# Reading an antibody interface, one mutation at a time

The target is an HTH cro/C1-type domain-containing protein from bacteria; domains of this family typically bind DNA. The binder is an antibody Fv, made of a heavy-chain variable domain (HC) and a light-chain variable domain (LC). All structures and binding effects here are computed by a structure prediction model that scores interfaces; none is measured.

Target sequence: MGKEIRLKFGRRIRRLREKKGWTQEELAYRAGLAVRQVQYLESKNPSPAKIDTIEMIAKAFGISCSRLLDL

Starting design: VH: EVQLLESGGGLVQPGGSLRLTCATSGFTSSNVILSWVRQAPGKGLEWVSSYYVSGSKKYYADSVKGRFTISRDNSKSTLSLHMNSLRAEDSALYFCAKREFGENPQQFSASWGQGTLVTVSS VL: DIQMTQSPSTLSASVGDRVTITCRASQSISKHLAWYQQKPGKAPKLLIYTASNLQSGVPSRFSGSGSGTEFTLTISSLQPDDFATYYCQHSDFVTFTFGQGTKVEIK

Co-folded model of the target and the binder:
Amino acid sequence: MGKEIRLKFGRRIRRLREKKGWTQEELAYRAGLAVRQVQYLESKNPSPAKIDTIEMIAKAFGISCSRLLDL
Amino acid sequence: EVQLLESGGGLVQPGGSLRLTCATSGFTSSNVILSWVRQAPGKGLEWVSSYYVSGSKKYYADSVKGRFTISRDNSKSTLSLHMNSLRAEDSALYFCAKREFGENPQQFSASWGQGTLVTVSS
Amino acid sequence: DIQMTQSPSTLSASVGDRVTITCRASQSISKHLAWYQQKPGKAPKLLIYTASNLQSGVPSRFSGSGSGTEFTLTISSLQPDDFATYYCQHSDFVTFTFGQGTKVEIK
């Protein structure tokens, strides 16, 4: 339960990251996350994201949490 | 132990060309940024160019864009800076630098070579 | 483009003094700031990464603080080995902007 929303979130992160020309390593650096966290979020079996993680990613992209979560 | 060894500096006339090289042995990760940073005599540090190994991406300061080309030979572990259309303001000590990121990219190490001198004068 | 401004440009101090150097960014850079030490004829040496983290092998008298637009490097008790020029650096992932440097010299 909840796996579909995690897959959607991972695809949104990938899309936004690729639009900026960023690697997963670059997103991790800018968001203050471990590279492995970004890899897991974008994987075929995504880990759940904490609210803090969502905020860190949104700040890295320069968008609101609400806009990031517009899946 | 990791060593960064620059070479190829020298005296050149305005409009001339030089190729700097840096031996970049000893790193095992592709999450590495290799850079050229220069320092004119009595002046501060100025970033020139970077090469991101993992993405094979190249970056240039506006002051050198179109004139300088950074490249890497992975088989020889060497970083190069091809400098064309050289100007007096390019005269500086050119350092090769490495930033290697850990799994948490907020943690990184940095290594610098001792530099190679480029003098552009008539 | 983000500009980094250090103050002071030159600082005269005695052994044992507490020294504070500031660095101001023209826009918020979060904590993406490093401090380097450079001695004459030598390559720069990383002291502090990510605003406040001490690099391995750097003496504990060095500390860094700040976020956003204003950052400080502090040497709690200046030692003879600390007379050098110090640079702040905005370390955007692959591109850099250095401050102009602060020379710390003997009073």

Residues are numbered sequentially along each chain as shown. The model does not settle on a confident placement for the starting design, so its contacts cannot be read reliably. It serves as the first working design. Each variant below changes the working design of that moment, and replaces it only if it ranks higher.

## HC Ser54→Arg with LC Ser91→Asn

HC position 54 lies in CDR-H2 and LC position 91 in CDR-L3. The first mutation swaps a small polar residue for a long, positively charged one; the second introduces a larger polar side chain. How does the pair rank against the starting design?

Prediction: the variant ranks higher and becomes the working design. With no reliable starting pose, there are no old contacts to compare. In the new one, HC Arg54 lies against target Glu25 and forms a salt bridge with it, a natural match of opposite charges. LC Asn91 hydrogen-bonds to target Tyr29, but through its backbone, so the contacts do not show what its new side chain adds. The two mutations come together, and their shares of the gain stay unknown.

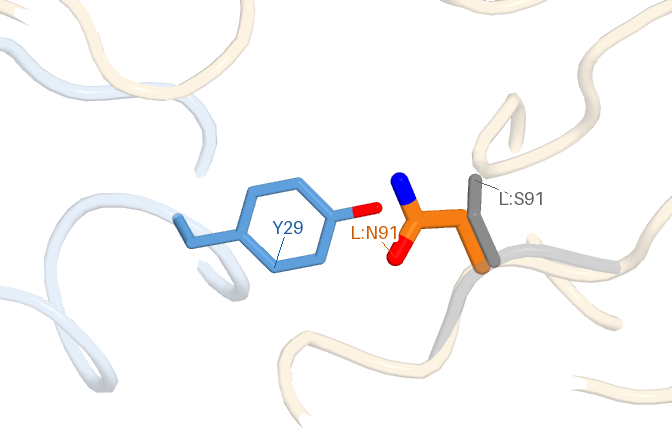
LC Ser91→Asn in close-up, with the old side chain in gray, the new one in orange and target Tyr29 in blue. Throughout, dashed lines are the polar contacts of just the one model drawn; the description keeps to bonds found in a majority of the models.

## HC Lys57→Leu with HC Pro105→Gln

One mutation replaces a charged CDR-H2 residue with a greasy one; the other replaces a compact CDR-H3 proline with a polar, flexible residue. Does the working design tolerate both?

Prediction: no, the variant ranks far lower, and the working design stands. There, the HC Lys57 side chain hydrogen-bonds to the backbone of target Gly21, while HC Pro105 nestles against target Ala28, Tyr29 and Val35. The variant has no confident pose, so neither contact can be counted on. A likely factor is that leucine's side chain cannot form hydrogen bonds, but this pair cannot show which mutation costs more.

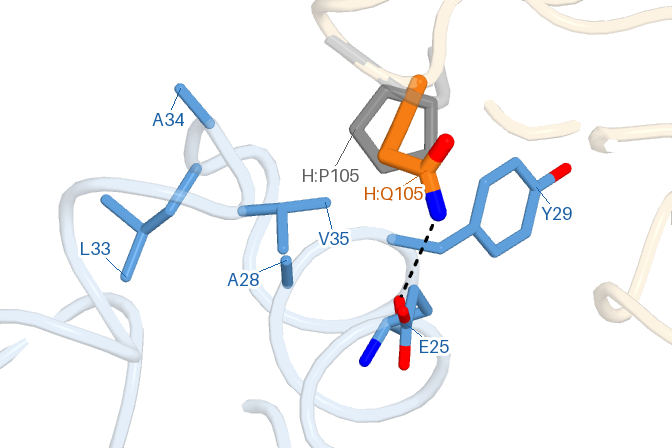
HC Pro105→Gln in close-up, with target Glu25, Ala28, Tyr29, Leu33, Ala34 and Val35.

## HC Lys57→Ser with LC Asp92→Ser

Both mutations put a small, neutral serine where a charged residue stood, one in CDR-H2 and one in CDR-L3. Can serine's polarity stand in for the charges?

Prediction: a large predicted loss, so the mutations are not kept. In the working design, HC Lys57 holds the backbone of target Gly21 and LC Asp92 forms a salt bridge with target Arg30. The variant's pose is not confident. Serine carries no charge, so it cannot replace the salt bridge, which probably contributes to the drop. How much belongs to each position remains open.

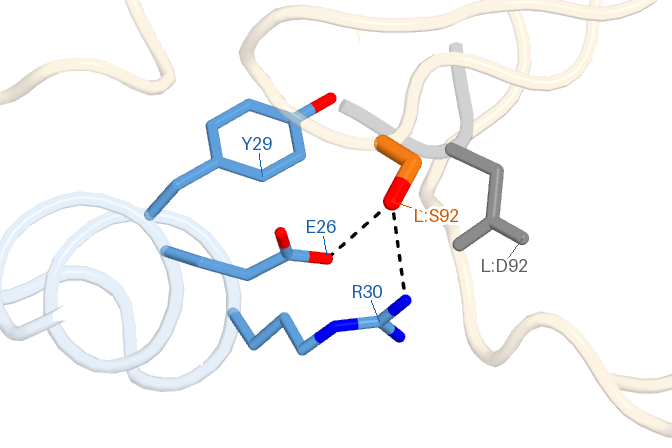
LC Asp92→Ser in close-up, with target Glu26, Tyr29 and Arg30.

## HC Lys57→Asn

Here HC position 57 changes alone, to a residue that can still form hydrogen bonds but is shorter and uncharged. Is that enough?

Prediction: the variant is less likely to bind, by the model, and the working design is unchanged. The hydrogen bond from HC Lys57 to the backbone of target Gly21 has no dependable counterpart, because the variant lacks a confident pose. Asparagine's shorter reach is a plausible reason. As a single mutation, this isolates a predicted cost of losing lysine here.

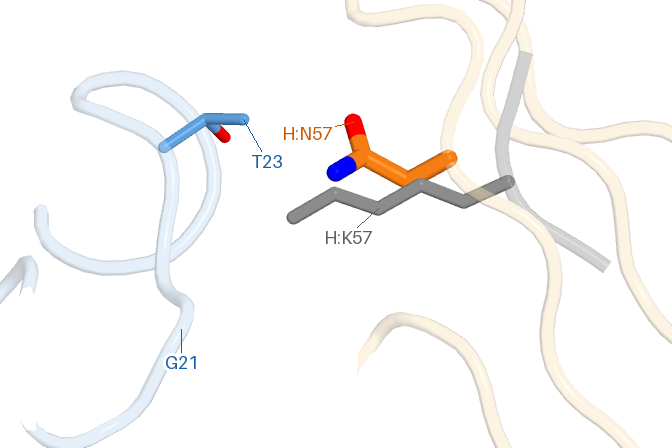
HC Lys57→Asn in close-up, with target Gly21 and Thr23.

## HC Gln106→Gly

HC Gln106 sits in CDR-H3. Glycine removes its side chain altogether. What does the interface make of that?

Prediction: predicted affinity decreases, and glutamine stays. In the working design its side chain hydrogen-bonds to the backbone of target Tyr29 and rests against Tyr29 and Gly32. Glycine has no side chain with which to do either, the likely source of the loss, and the model no longer gives a confident pose.

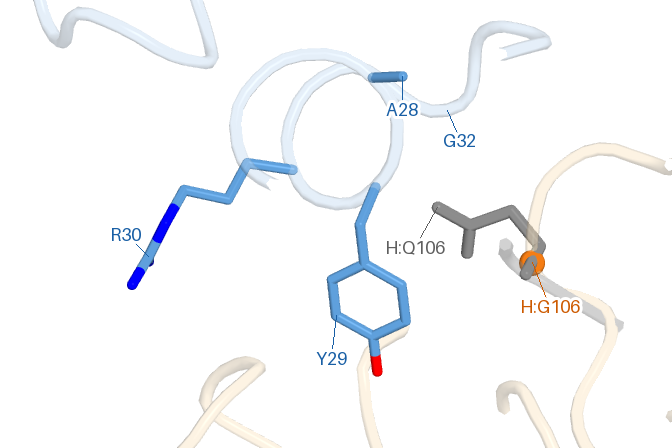
HC Gln106→Gly in close-up, with target Ala28, Tyr29, Arg30 and Gly32.

## HC Gln106→Thr

Threonine keeps a side chain at the same position, and one that can hydrogen-bond, but it is shorter and branched. Does it do the job of glutamine?

Prediction: this variant also ranks lower and is set aside. The glutamine's contacts with target Tyr29 and Gly32 are again without a confident replacement. Being polar does not appear to be sufficient; threonine may simply be too short to serve as glutamine does.

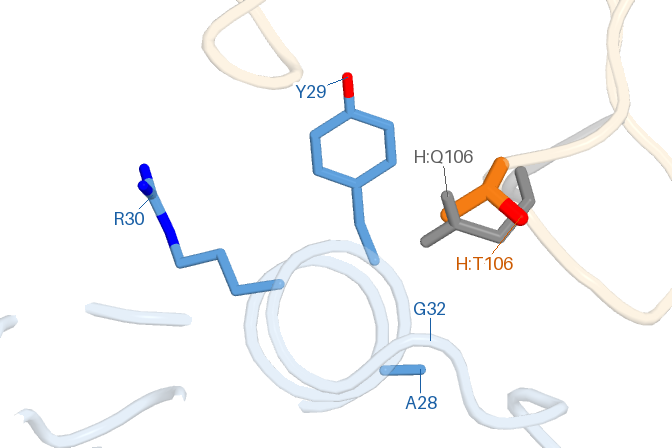
HC Gln106→Thr in close-up, with target Ala28, Tyr29, Arg30 and Gly32.

## HC Tyr52→Asp with LC Phe93→Trp

In CDR-H2, an aromatic residue gives way to a small, negatively charged one. In CDR-L3, one aromatic residue gives way to a bulkier one. Where does the pair land?

Prediction: lower than the working design, which therefore carries on. There, HC Tyr52 packs against target Thr23, and LC Phe93 covers parts of target Glu25, Glu26 and Tyr29. No confident pose remains in the variant. Aspartate lacks tyrosine's aromatic surface, which may matter, but the extra bulk of tryptophan could equally be at fault.

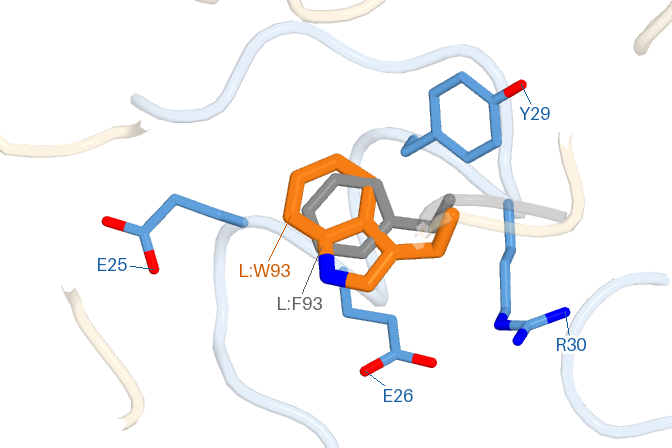
LC Phe93→Trp in close-up, with target Glu25, Glu26, Tyr29 and Arg30.

## HC Asn31→Tyr

HC position 31 is in CDR-H1. The mutation exchanges a modest polar side chain for a large aromatic one. Is there room for it, and use for it?

Prediction: the variant ranks higher and becomes the working design. HC Asn31 only grazes target Glu25, whereas HC Tyr31 packs against both Glu25 and Val35. The broader aromatic surface is the probable benefit. Elsewhere the picture is mixed: HC Tyr52 gains a hydrogen bond to target Glu25, while HC Arg54 loses its packing on Glu25, HC Lys57 its bond to the Gly21 backbone, and HC Glu103 a salt bridge with target Arg36. The gain is predicted despite those losses.

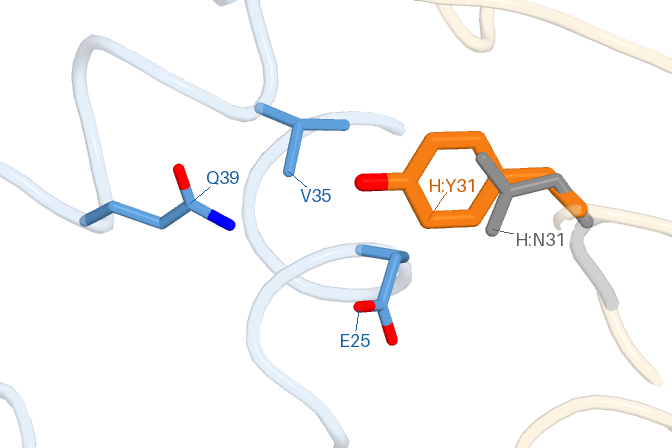
HC Asn31→Tyr in close-up, with target Glu25, Val35 and Gln39.

## HC Gly55→Ser with LC His32→Phe

The first mutation adds a small polar side chain in CDR-H2. The second, in CDR-L1, trades a polar aromatic ring for a purely hydrophobic one. Does the new working design improve?

Prediction: yes, it is more likely to bind, by the model, and both mutations are carried forward. HC Gly55 makes no lasting contact, and HC Ser55 makes only a slight one with target Thr23. LC Phe32 packs against target Tyr29 and Arg30, just as LC His32 does. The hydrogen bond from HC Lys57 to the backbone of target Gly21 also returns. These contacts do not say which mutation brings the gain.

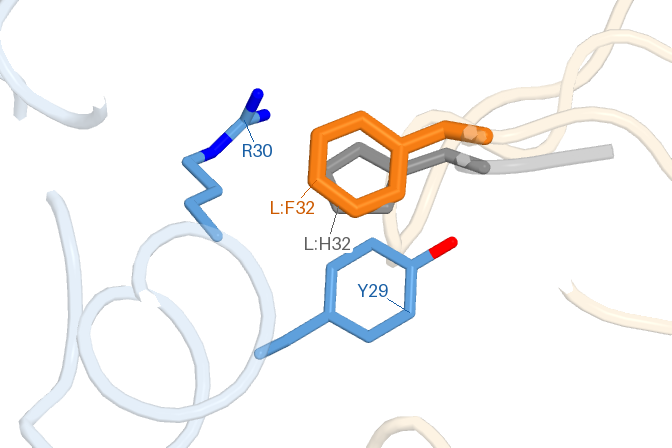
LC His32→Phe in close-up, with target Tyr29 and Arg30.

## HC Tyr52→Arg

Arginine is long and positively charged, and the target has glutamates nearby. Could it take over from the tyrosine in CDR-H2?

Prediction: the variant ranks far lower, so tyrosine remains. In the working design, HC Tyr52 packs on target Thr23 and Glu25 and hydrogen-bonds to Glu25. Arginine could in principle attract a glutamate, yet the variant has no confident pose. The loss of the aromatic ring is one plausible reason.

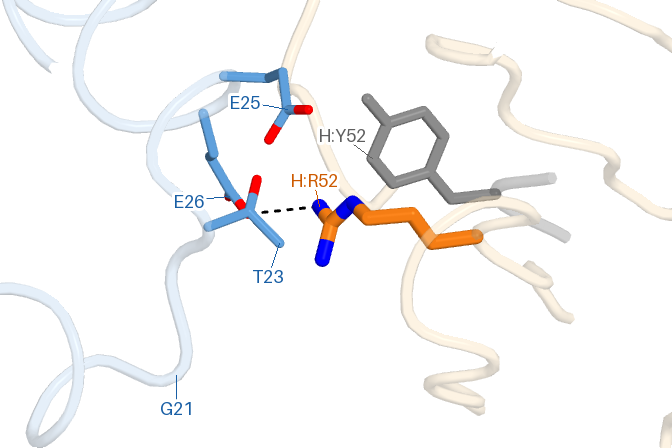
HC Tyr52→Arg in close-up, with target Gly21, Thr23, Glu25 and Glu26.

## HC Glu103→Arg with LC Phe32→His

The CDR-H3 mutation reverses a charge, and the CDR-L1 mutation restores the earlier histidine. How does the combination fare?

Prediction: a large drop in rank, and neither mutation is kept. HC Glu103 pairs backbone to backbone with target Val35, and its side chain hydrogen-bonds to the backbone of target Arg36. HC Arg103 retains only the first of these. LC His32 still packs on target Tyr29 and Arg30 and even adds a hydrogen bond to the Tyr29 backbone, while HC Tyr52 loses its bond to target Glu25. Placing a positive charge near target Arg36 is a likely problem, though the pair does not isolate it.

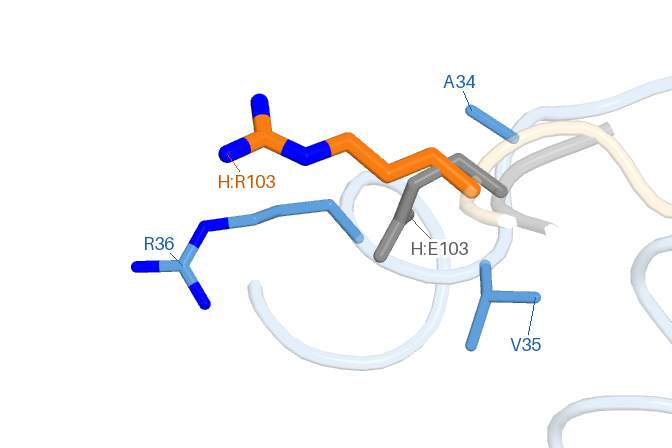
HC Glu103→Arg in close-up, with target Ala34, Val35 and Arg36.

## HC Tyr31→Ala with HC Arg99→Phe

One mutation strips the CDR-H1 tyrosine down to a small alanine; the other puts an aromatic residue in place of a charged one in CDR-H3. Does the binder keep its place?

Prediction: it does not, and the variant ranks far lower. The model moves the binder to a different pose, in which HC Ala31 touches target Ile51, whereas HC Tyr31 packs on target Glu25. HC Arg99 only brushes target Tyr29, and HC Phe99 finds no stable partner. Alanine's much smaller surface may weaken the original arrangement, but the mutations are not tested apart.

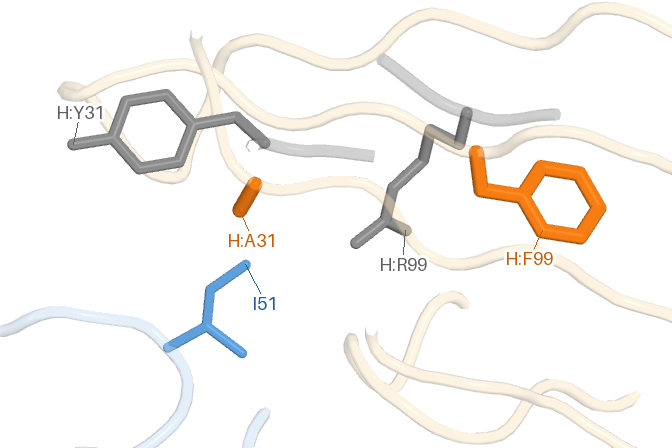
HC Tyr31→Ala and HC Arg99→Phe, with the old binder laid onto the new pose and target Ile51 shown.

## HC Gln106→Arg

Arginine is longer than glutamine, can hydrogen-bond, and adds a positive charge. Does greater reach help in CDR-H3?

Prediction: predicted affinity decreases sharply, and the working design holds. Oddly, the contacts look richer: HC Gln106 bonds to the backbone of target Tyr29 and packs on that residue, while HC Arg106 bonds to the backbones of both Tyr29 and Arg30 and packs on Tyr29 and Gly32. Contacts alone do not explain the fall. Repulsion between the new charge and target Arg30 is a possible cause.

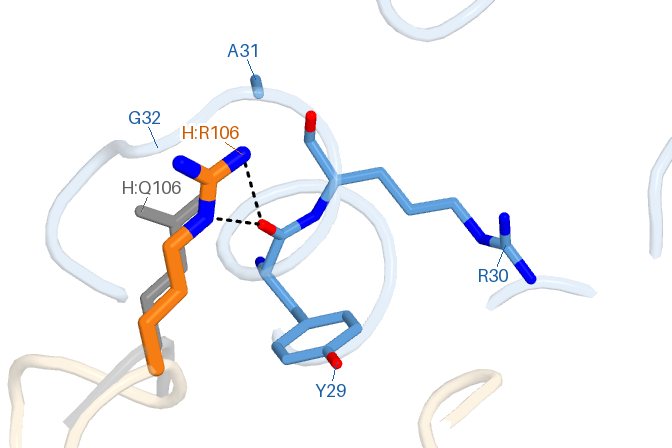
HC Gln106→Arg in close-up, with target Tyr29, Arg30, Ala31 and Gly32.

## LC Phe32→Asn

Now LC position 32 changes by itself, from an aromatic residue to a smaller polar one. Does the CDR-L1 contact survive?

Prediction: the variant ranks far lower and is dropped. LC Phe32 packs against target Tyr29 and Arg30, and no confident pose shows asparagine doing the same. Its lack of an aromatic ring offers a reasonable explanation.

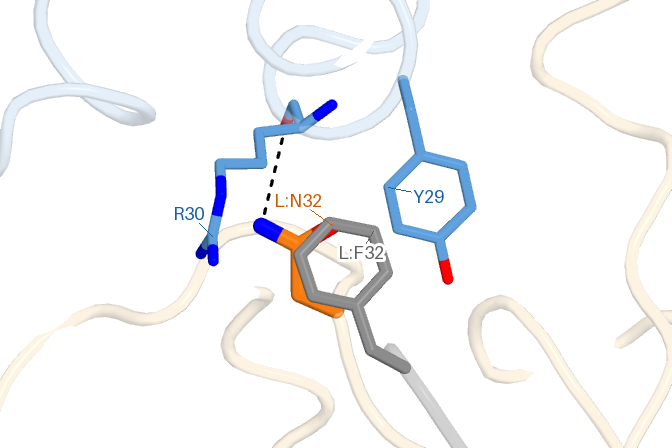
LC Phe32→Asn in close-up, with target Tyr29 and Arg30.

## LC Phe32→Asp

Aspartate is similar in size to asparagine but negatively charged, and target Arg30 is close by. Does charge make the difference?

Prediction: another large predicted loss, leaving phenylalanine in place. Opposite charges might be expected to attract, but the model gives no confident pose in which they do. As with asparagine, the missing aromatic surface is the simplest inference.

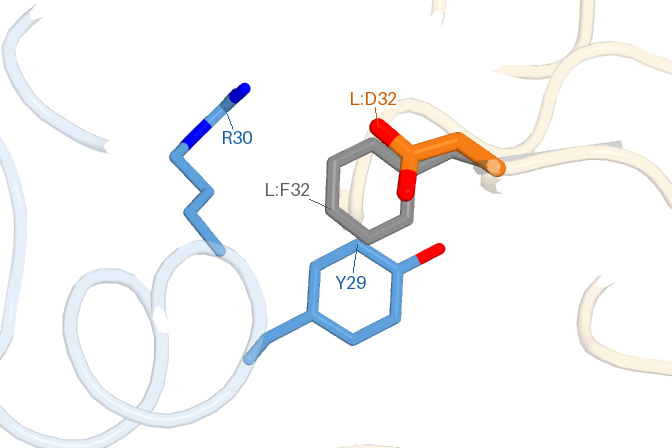
LC Phe32→Asp, with the variant laid onto the earlier design's pose and target Tyr29 and Arg30 shown.

## HC Phe101→Met

Methionine is hydrophobic like phenylalanine, but flexible and without a ring. Is it a fair exchange in CDR-H3?

Prediction: the variant ranks lower, and phenylalanine stays. HC Phe101 packs on target Glu25; HC Met101 has no lasting contact. HC Tyr52 also stops packing on target Thr23, and HC Lys57 loses its bond to the backbone of target Gly21. Loss of the flat aromatic surface may be what matters.

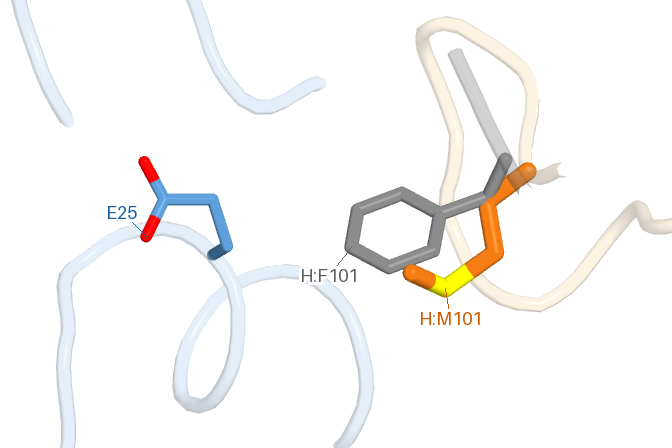
HC Phe101→Met in close-up, with target Glu25.

## The final design

The best design is the working design formed by HC Gly55→Ser with LC His32→Phe. It also carries HC Ser54→Arg, LC Ser91→Asn and HC Asn31→Tyr. It ranks far higher than the starting design, with a moderately confident predicted interface.

Final design: VH: EVQLLESGGGLVQPGGSLRLTCATSGFTSSYVILSWVRQAPGKGLEWVSSYYVRSSKKYYADSVKGRFTISRDNSKSTLSLHMNSLRAEDSALYFCAKREFGENPQQFSASWGQGTLVTVSS VL: DIQMTQSPSTLSASVGDRVTITCRASQSISKFLAWYQQKPGKAPKLLIYTASNLQSGVPSRFSGSGSGTEFTLTISSLQPDDFATYYCQHNDFVTFTFGQGTKVEIK

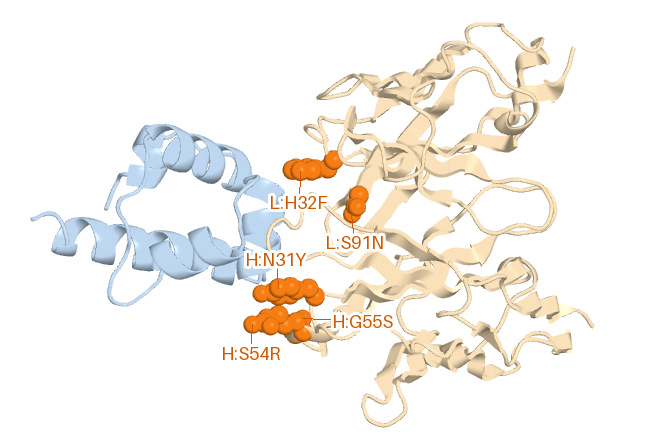
The whole final complex, with the target in pale blue, the binder in pale orange and the side chains that differ from the start as orange spheres.

## What this target wants from a binder

The predictions favor a binder that surrounds target Glu25 and Tyr29 and reaches the loops on either side.

Around Glu25, they favor aromatic residues at HC 31, 52 and 101, with a positive charge at HC 54. Tyrosine at HC 31 gains on its own, and arginine at HC 52 loses heavily on its own, so positive charge is not welcome everywhere near this glutamate. The support for HC Arg54 comes from a paired variant.

At HC 57, lysine is favored for its bond to the Gly21 backbone. Asparagine alone ranks lower, and leucine and serine fall further in pairs. Still, one improvement occurs while that bond is absent, so it looks helpful rather than indispensable.

Around Tyr29, glutamine is favored at HC 106: glycine, threonine and arginine each lose alone. LC 32 favors an aromatic residue, since asparagine and aspartate both lose heavily; whether phenylalanine surpasses histidine is not isolated.

The evidence is softer elsewhere, because the mutations came in pairs. It suggests keeping HC Pro105 against Ala28, Tyr29 and Val35, HC Glu103 near Arg36, LC Asp92 for its salt bridge with Arg30, and LC Phe93 beside Glu25, Glu26 and Tyr29.

What the predictions advise against is trimming the aromatic contacts, shortening HC Gln106 or HC Lys57, and adding positive charge at HC 106 or, more tentatively, HC 103. A longer list of contacts is no guarantee either, as HC Gln106→Arg shows.